# Antibody mutations at the surface of a tetratricopeptide repeat protein

Target, a tetratricopeptide repeat protein from Hortaea werneckii (possibly one domain of it): MPSFLNPHPFRTSTTPKKSPPQQPPKLSSAHIDLWEHAALLYHHFEWHSAIETFQHLFHTLPTSSAEARTRCLLNAGIIQARLGDYALAAQTLEDAARTDAD

Starting antibody Fv: VH: QVHLVQSGAEVKKPGASVKVSCKASGYTFTDDPVHWVRQAPGQRLEWMGWILPSSGSTRYSQKFQDRVTITRDTSASTAYMELSSLRSEDTAVYYCALLIVFEDGKILVIWGQGTMVTVSS VL: DIVMTQSPDSLAVSLGERATINCKSSQNLLYKGENKNALAWYQQKPGQPPKLLFYWASTRASGVPDRFSGSGSGTDFTLTISSLQAEDVAVYYCHQGYDNPRTFGGGTKVEIK

Modelled complex:
Amino acid sequence: MPSFLNPHPFRTSTTPKKSPPQQPPKLSSAHIDLWEHAALLYHHFEWHSAIETFQHLFHTLPTSSAEARTRCLLNAGIIQARLGDYALAAQTLEDAARTDAD
Amino acid sequence: QVHLVQSGAEVKKPGASVKVSCKASGYTFTDDPVHWVRQAPGQRLEWMGWILPSSGSTRYSQKFQDRVTITRDTSASTAYMELSSLRSEDTAVYYCALLIVFEDGKILVIWGQGTMVTVSS
Amino acid sequence: DIVMTQSPDSLAVSLGERATINCKSSQNLLYKGENKNALAWYQQKPGQPPKLLFYWASTRASGVPDRFSGSGSGTDFTLTISSLQAEDVAVYYCHQGYDNPRTFGGGTKVEIK
Repeated sequence: MPSFLNPHPFRTSTTPKKSPPQQPPKLSSAHIDLWEHAALLYHHFEWHSAIETFQHLFHTLPTSSAEARTRCLLNAGIIQARLGDYALAAQTLEDAARTDAD
Repeated sequence: QVHLVQSGAEVKKPGASVKVSCKASGYTFTDDPVHWVRQAPGQRLEWMGWILPSSGSTRYSQKFQDRVTITRDTSASTAYMELSSLRSEDTAVYYCALLIVFEDGKILVIWGQGTMVTVSS
Repeated sequence: DIVMTQSPDSLAVSLGERATINCKSSQNLLYKGENKNALAWYQQKPGQPPKLLFYWASTRASGVPDRFSGSGSGTDFTLTISSLQAEDVAVYYCHQGYDNPRTFGGGTKVEIK
């Protein structure tokens, strides 16, 4: 088959991506951009950077956004566990539980 | 067919800056990171950083953080790496590499042809 | 930084014989929950950019001949060429994608004896 039947055989803008364990909550424009950045990092196996980005977003979100803050820490902790950093993951997930209780 | 074409060889004096371009043909930059890697003569490959073209977000090796700037022009499907305060030990071939990760986990890496940068007084 | 150590530095092998290249990392490269090692192998011929041979330690990249195999886990990895061909003369690098900065081994030059 000639290669020009599909001029972009590897990529389209609609190609499905591997998503983080937790889905995004409703977020402001700036916060959703940061979430999507973390999700893209996760897809590309930049998992340490994805963890850092979810942790950063957790600190950037207002304390009134408990659901969003909890999901950030859940993603960070679950990714840490998937890396095998079990002690660090346990601490992060405990922090998520404290955020949710609030 | 996707190709990365880099700008031509550069000769620079110590203290100058160099900006290397990396143009993708047959591919429009979107969500796939473009990495920059250099190789001094006879030495191992050394990772410098990457850019996500969609957002412009970058990550730099701590070794280069103070001197490297990676940018892109999505309309031109071109990434750029600028290294400032050049020293003789910066003499190397500089590569760009496009890393594509598919949903099924398959990985494809496409390399530019390399750009020789020579720093001499 | 994760230090990648290759051995040997150079290797001379007769055509048709086995070539074995070892790579050791200073830390574990296993994404344990995915059971995947963030280890790649590259082949580089003079004047050319690197070519990906393996990722996830043992997953073959497209177009890589069957005589190449990648194995290992954790900190110890091996690239094997079961029957060396003339076109396999190159420098081989291992590369970790576990954490930043991404790092490469020192390389192993494979030559025909």

The site runs from His37 to His48 of the target, largely helical but with a short loop at Phe45 and Glu46. It also includes Arg82 to Gly84 and part of the N-terminal segment. Antibody residues are marked HC (heavy chain) or LC (light chain), and unmarked residues belong to the target. Numbering is sequential along each chain.

All structures here are models, so every effect on binding is predicted, not measured. Each design is built on, and compared with, the best one so far, called the template.

## The Phe45 loop and its neighbours

The first design has glutamine in place of HC Leu99 (CDR-H3), which grazes His44, and phenylalanine in place of LC Tyr31 (CDR-L1), which packs against Trp47 and Leu83 and hydrogen-bonds to the Phe45 backbone. The predicted effect is positive, and this becomes the template. HC Gln99 still only grazes His44, while LC Phe31 packs against Phe45, Trp47 and Leu83. Elsewhere, HC Arg59 gains a salt bridge with Glu52. A nonpolar ring plausibly suits the hydrophobic patch, though either mutation could be responsible.

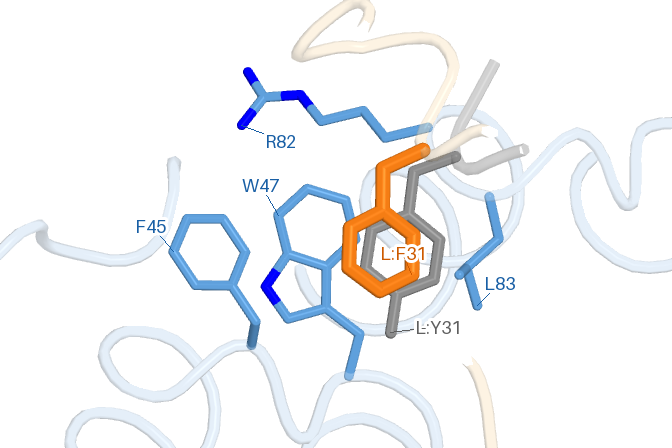
Phenylalanine in place of LC Tyr31 near Phe45, Trp47, Arg82 and Leu83, with the old side chain gray, the new one orange and target residues blue. In every panel, a dashed line is a polar contact in that particular model; some don't hold up in repeat predictions, and the text doesn't count them.

The next design carries methionine in place of HC Phe29 (CDR-H1), which has no stable target contact, and threonine in place of LC Asp99 (CDR-L3), which hydrogen-bonds to and packs against His48. The prediction is essentially unchanged, and the template stays. The methionine also makes no lasting contact, and the threonine only brushes His48, suggesting that this hydrogen bond is dispensable.

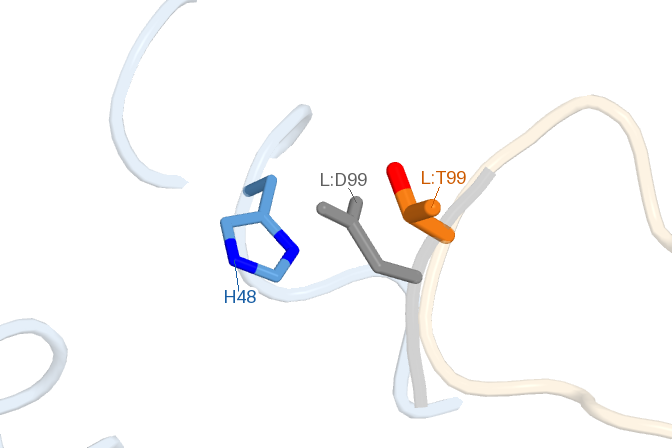
Threonine in place of LC Asp99, beside His48.

LC Glu34 (CDR-L1) forms a salt bridge with Lys18 and packs against Phe45 and Trp47. With aspartate in its place, the design comes out far behind in the prediction and is dropped. No reliable binding pose emerges, so new contacts cannot be read. Aspartate keeps the charge but is one methylene shorter, and may be unable to reach the lysine while lying against the rings.

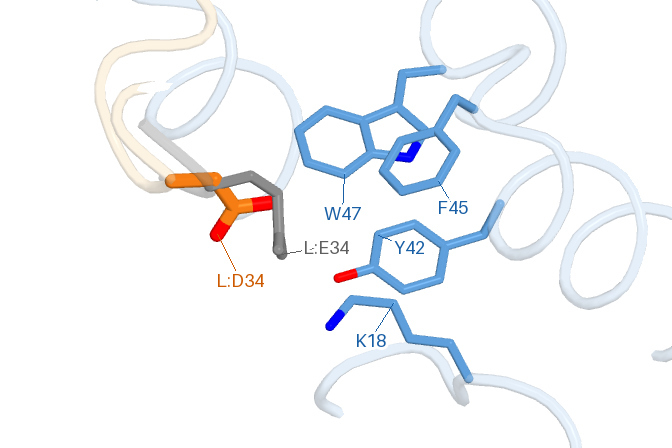
Aspartate in place of LC Glu34, overlaid on the template's pose, with Lys18, Tyr42, Phe45 and Trp47.

## The helices flanking the loop

Three mutations follow: leucine in place of HC Pro33 (CDR-H1), which packs against His44; arginine in place of HC Ser54 (CDR-H2), which grazes Leu40; and asparagine in place of LC Asp99, the partner of His48. The modelled interaction gets stronger, and all three are carried forward. HC Leu33 reaches both His44 and Glu46, HC Arg54 packs against Leu40, and LC Asn99 preserves the His48 contacts without a charge. CDR-H2 also gains contacts with His37 and Glu46, although HC Asp32 stops packing against His44. The longer HC side chains may fill the interface more completely.

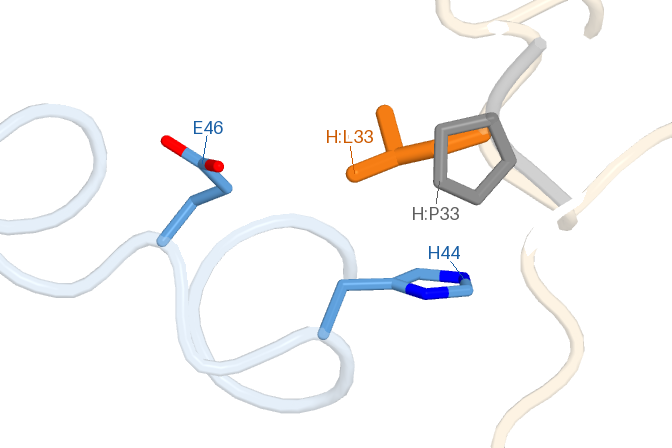
Leucine in place of HC Pro33, with His44 and Glu46.

## The Arg82 to Gly84 segment and adjoining surface

Another design combines serine in place of HC Glu103 (CDR-H3), tyrosine in place of LC Lys32 (CDR-L1) and leucine in place of LC Gly97 (CDR-L3). The old residues pack against Pro16, pack against Gly84 and skim Phe45, respectively. This set is expected to help, and it enters the template. The pose shifts: LC Tyr32 lies along Arg82, Leu83 and Gly84, with a backbone-to-backbone hydrogen bond to Arg82, and LC Leu97 packs against Phe45. HC Gln99 engages His44, HC Ser103 has no steady partner, and HC Asp31 loses its salt bridge with Lys17. Added packing on the light-chain side probably outweighs the losses.

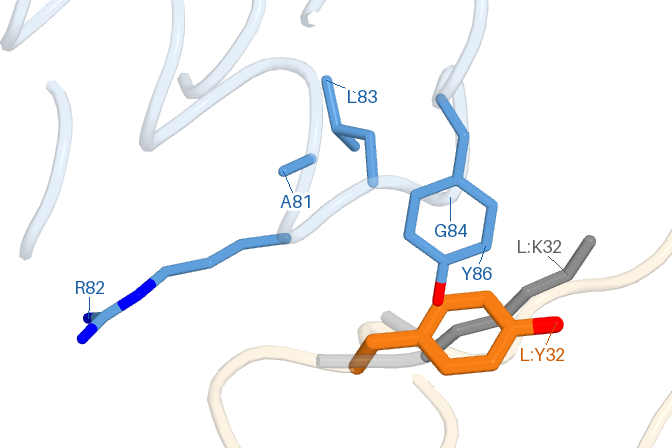
Tyrosine in place of LC Lys32, with the old binder overlaid on the new pose, beside Ala81, Arg82, Leu83, Gly84 and Tyr86.

Lysine in place of LC Tyr32, which covers that segment, is then paired with glycine in place of LC Asn100 (CDR-L3), which hydrogen-bonds to Glu46. The predicted effect is negative, so neither is kept. The lysine retains the backbone bond to Arg82 but packs only against Gly84, and the glycine loses Glu46. A new salt bridge between LC Glu34 and Arg82 apparently does not compensate.

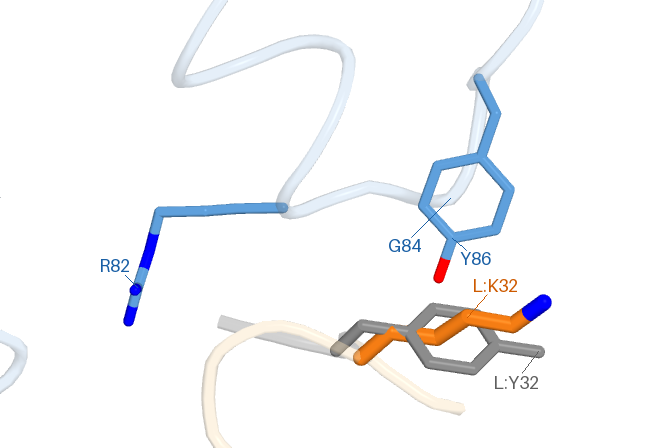
Lysine in place of LC Tyr32, with the old binder overlaid on the new pose, near Arg82, Gly84 and Tyr86.

LC Leu30 (CDR-L1) has no stable contact with the target. Phenylalanine in its place comes out ahead in the prediction and joins the template. The ring only grazes Arg82, while HC Gln99 loses a backbone hydrogen bond to His44 and LC Tyr32 stops packing against Leu83. The contacts do not explain the gain, which might arise from the shape of CDR-L1.

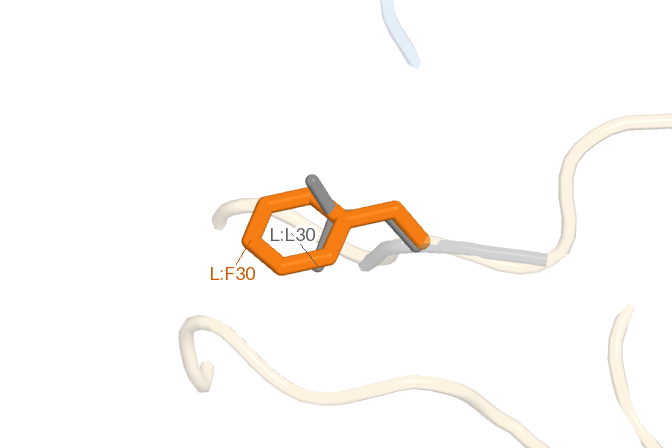
Phenylalanine in place of LC Leu30, with the old binder overlaid on the new pose and no target residue close enough to draw.

The next design has methionine in place of LC Phe31, lysine in place of LC Leu97 and histidine in place of LC Asn100. In the template, the first packs against Tyr42, Trp47, Arg82 and Leu83, the second against Phe45, and the third bonds to Glu46. The modelled interaction gets weaker, and the design is set aside. In a shifted pose, the methionine retains only Trp47 and Leu83, the lysine skims Phe45, and the histidine merely brushes Ser49. HC Arg54 also loses a salt bridge it has formed with Glu36. Reduced packing and a charge beside Phe45 are both plausible causes.

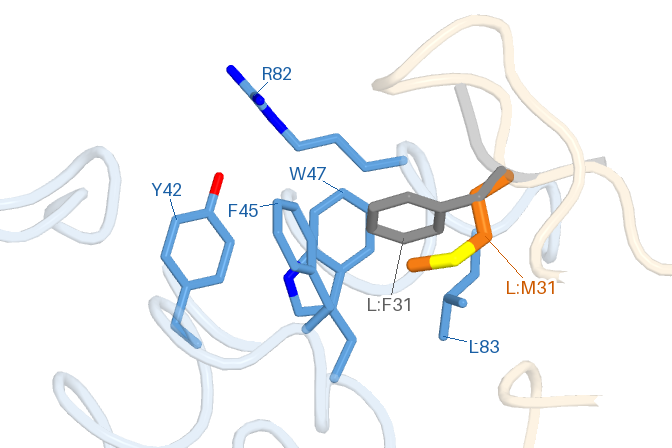
Methionine in place of LC Phe31, among Tyr42, Phe45, Trp47, Arg82 and Leu83.

## Arg11, His44 and the light-chain contacts

HC Asp32 (CDR-H1) forms a salt bridge with Arg11 and a hydrogen bond with His44, HC Phe102 (CDR-H3) packs against Arg11, and LC Tyr32 packs against Arg82 and Gly84. Tyrosine, glycine and lysine in their respective places are expected to hurt greatly, and the template stands. HC Tyr32 packs against His44 without either polar bond, HC Gly102 has no steady contact, and LC Lys32 holds only Arg82. Losing both side-chain contacts with Arg11 may contribute, as may the missing LC ring.

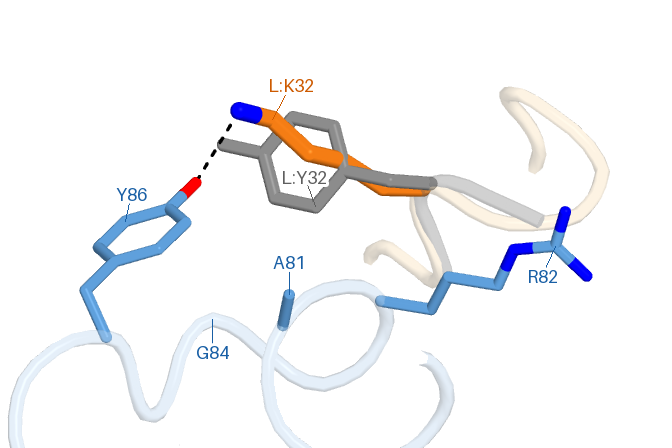
Lysine in place of LC Tyr32, near Ala81, Arg82, Gly84 and Tyr86.

Within CDR-H3, aspartate in place of HC Phe102, which rests on Arg11, accompanies valine in place of HC Ile107, which packs against Phe45. The modelled interaction stays about level, and neither is adopted. The aspartate makes a backbone hydrogen bond to His43, and the valine still reaches Phe45. The ring at HC position 102 therefore seems replaceable, perhaps because new hydrogen bonds to His43 and His44 offset its loss.

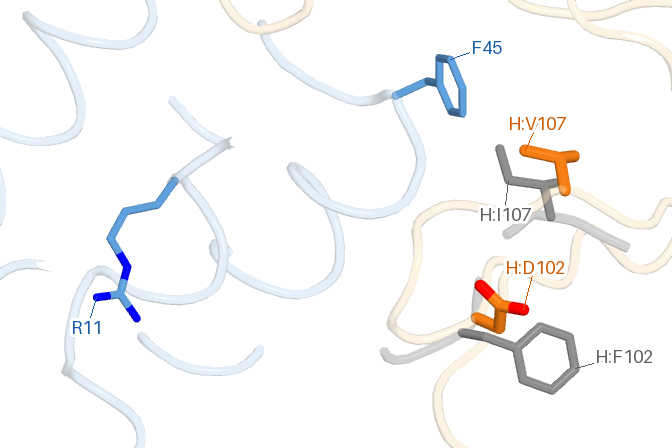
Aspartate in place of HC Phe102 and valine in place of HC Ile107, with Arg11 and Phe45.

A light-chain design has proline in place of LC Gly33 (CDR-L1), asparagine in place of LC Tyr98 and leucine in place of LC Arg102 (both CDR-L3). The glycine grazes Tyr42 and Arg82. The tyrosine packs against Trp47 and Leu83 and bonds to the Leu83 backbone, while the arginine pairs with Glu46 and bonds to the His44 backbone. The predicted effect is strongly negative, and all three are discarded. The pose moves, and although the proline packs against Trp47, Arg82 and Leu83, the asparagine only grazes His48 and the leucine only Glu46. Removing two CDR-L3 anchors probably costs more than the new packing returns.

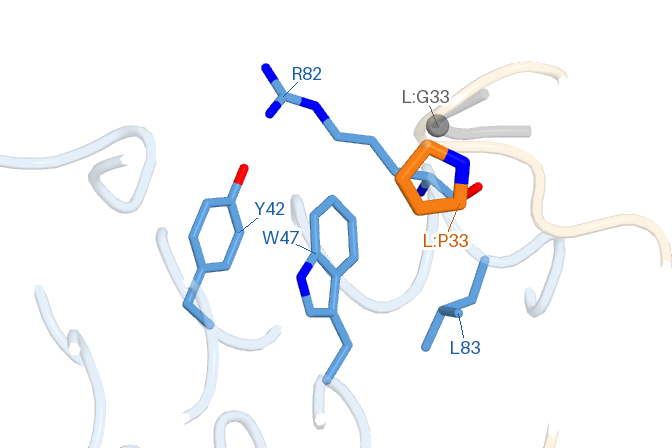
Proline in place of LC Gly33, near Tyr42, Trp47, Arg82 and Leu83.

Isoleucine in place of HC Val101 (CDR-H3), which packs against His44 and makes a backbone hydrogen bond to Arg11, comes with proline in place of LC Tyr32, the contact for Arg82 and Gly84. The pair falls far behind in the prediction and is not retained. In an altered pose, the isoleucine contacts His43, His44 and Phe45, and the proline packs against Leu83 and Gly84. The backbone bond to Arg82 disappears, possibly because proline lacks an amide hydrogen and restricts the loop. HC Asp32 and HC Arg54 also lose their bonds to His44 and Glu36.

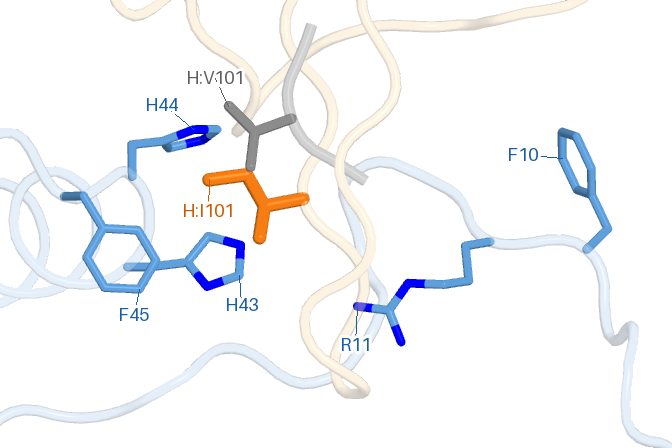
Isoleucine in place of HC Val101, with Phe10, Arg11, His43, His44 and Phe45.

HC Val109 (CDR-H3) makes no lasting target contact. Threonine in its place is predicted to be neutral, leaving the template as it is. The new residue also stays clear of the target, which probably explains why its hydroxyl matters little.

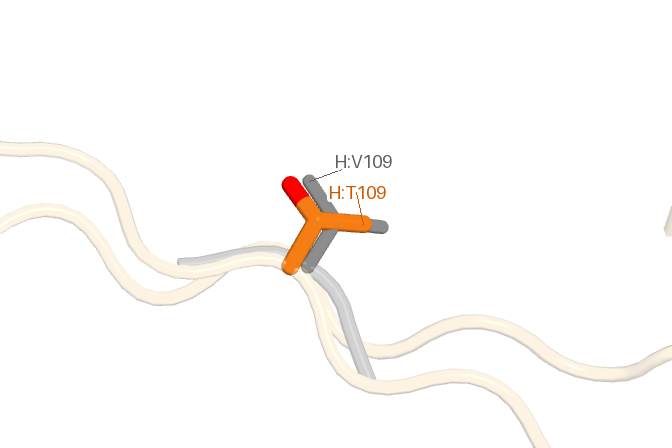
Threonine in place of HC Val109, with no target residue near enough to draw.

## Charged and polar contacts from Glu36 to Glu46

The following design has leucine in place of HC Asp32, which binds Arg11 and His44; serine in place of LC Tyr98, which contacts Trp47 and Leu83; and glutamate in place of LC Arg102, which binds Glu46 and the His44 backbone. The modelled interaction gets much weaker, so the template is kept. The leucine only skims His44, the serine grazes Trp47, His48 and Leu83, and the glutamate sits close to Glu46. Repulsion between these like charges probably adds to the cost of the lost salt bridges and ring.

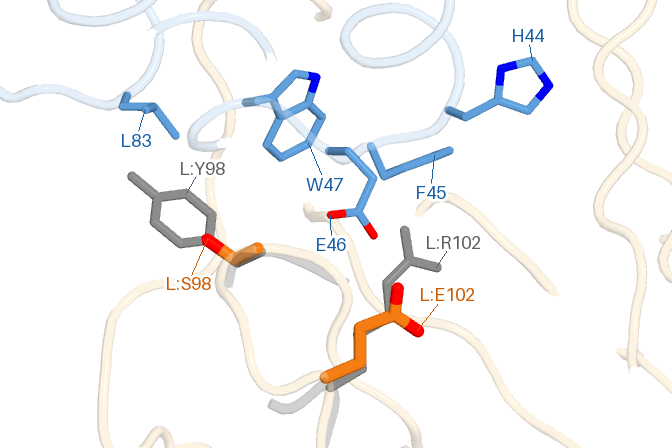
Serine in place of LC Tyr98 and glutamate in place of LC Arg102, with His44, Phe45, Glu46, Trp47 and Leu83.

Alanine in place of HC Ser55 (CDR-H2), which lightly touches His37, is expected to make little difference and is not carried forward. That contact disappears, while HC Gln99 gains a hydrogen bond to the His44 backbone. The serine hydroxyl appears to contribute little in this pose.

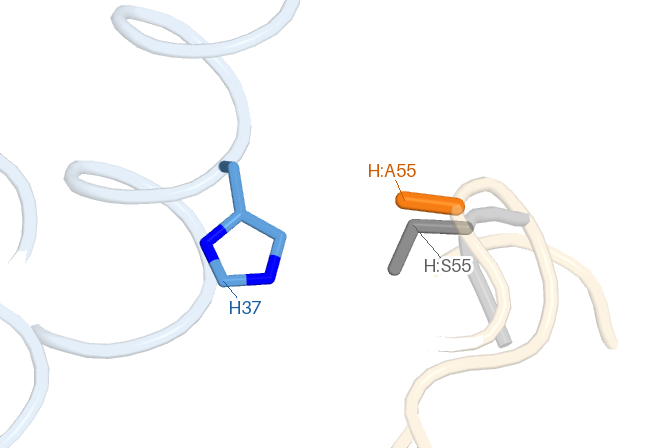
Alanine in place of HC Ser55, near His37.

Serine in place of HC Arg54, histidine in place of HC Gln99 and lysine in place of LC Tyr32 are tested together. The old residues pair with Glu36, pack against His44, and lie along Arg82 and Gly84, respectively. The design comes out far behind in the prediction and is dropped. The pose shifts, leaving the serine grazing Leu40 and the histidine grazing His44. The lysine keeps the Arg82 backbone bond and reaches Tyr86, but HC Ile107 loses Phe45 and LC Phe31 loses Tyr42. The missing salt bridge and thinner packing may both matter.

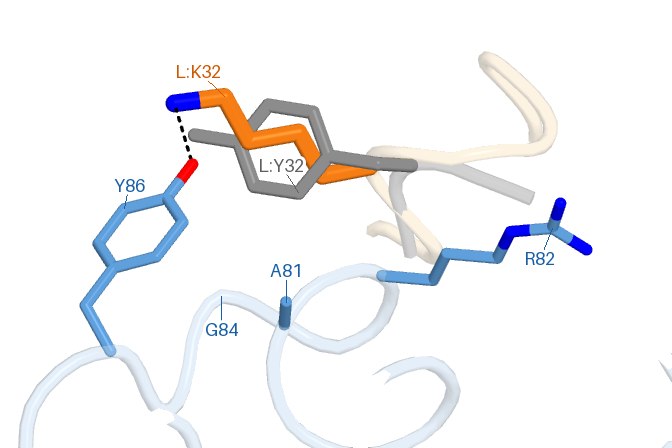
Lysine in place of LC Tyr32, beside Ala81, Arg82, Gly84 and Tyr86.

## The resulting interface

The best design is the template completed by phenylalanine in place of LC Leu30: VH: QVHLVQSGAEVKKPGASVKVSCKASGYTFTDDLVHWVRQAPGQRLEWMGWILPRSGSTRYSQKFQDRVTITRDTSASTAYMELSSLRSEDTAVYYCALQIVFSDGKILVIWGQGTMVTVSS VL: DIVMTQSPDSLAVSLGERATINCKSSQNLFFYGENKNALAWYQQKPGQPPKLLFYWASTRASGVPDRFSGSGSGTDFTLTISSLQAEDVAVYYCHQLYNNPRTFGGGTKVEIK

It differs from the start at HC Leu33, Arg54, Gln99 and Ser103 and at LC Phe30, Phe31, Tyr32, Leu97 and Asn99. It comes out far ahead of the starting antibody in the prediction, with a confidently modelled interface.

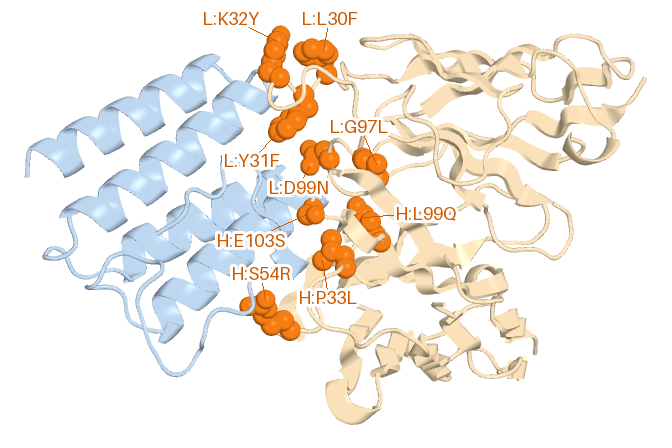
The final complex, with the target pale blue, the binder pale orange and the side chains that differ from the start as orange spheres.

## What this target wants from a binder

The predictions favor aromatic and nonpolar side chains over Tyr42, Phe45, Trp47 and Leu83, supplied by LC Phe31, Trp56, Leu97 and Tyr98 and by HC Ile107. Along Arg82 and Gly84 they favor a tyrosine at LC position 32, with its backbone free to hydrogen-bond. Phenylalanine is preferred to leucine at LC position 30, for reasons that remain unclear.

Around this core, the favored pattern is complementary charge: HC Asp32 for Arg11, HC Arg54 for Glu36, HC Arg59 for Glu52 and LC Arg102 for Glu46. HC Trp50 and LC Asn100 add hydrogen bonds to Glu46, and HC Leu33, Gln99 and Val101 pack against His44. HC positions 29, 55 and 109 and LC position 99 appear more tolerant.

The predictions argue against shortening LC Glu34, placing an acid beside Glu46 or a lysine beside Phe45, and giving up the rings at LC positions 32 and 98. Only the first of these is tested alone, so the others are inferences from combined mutations.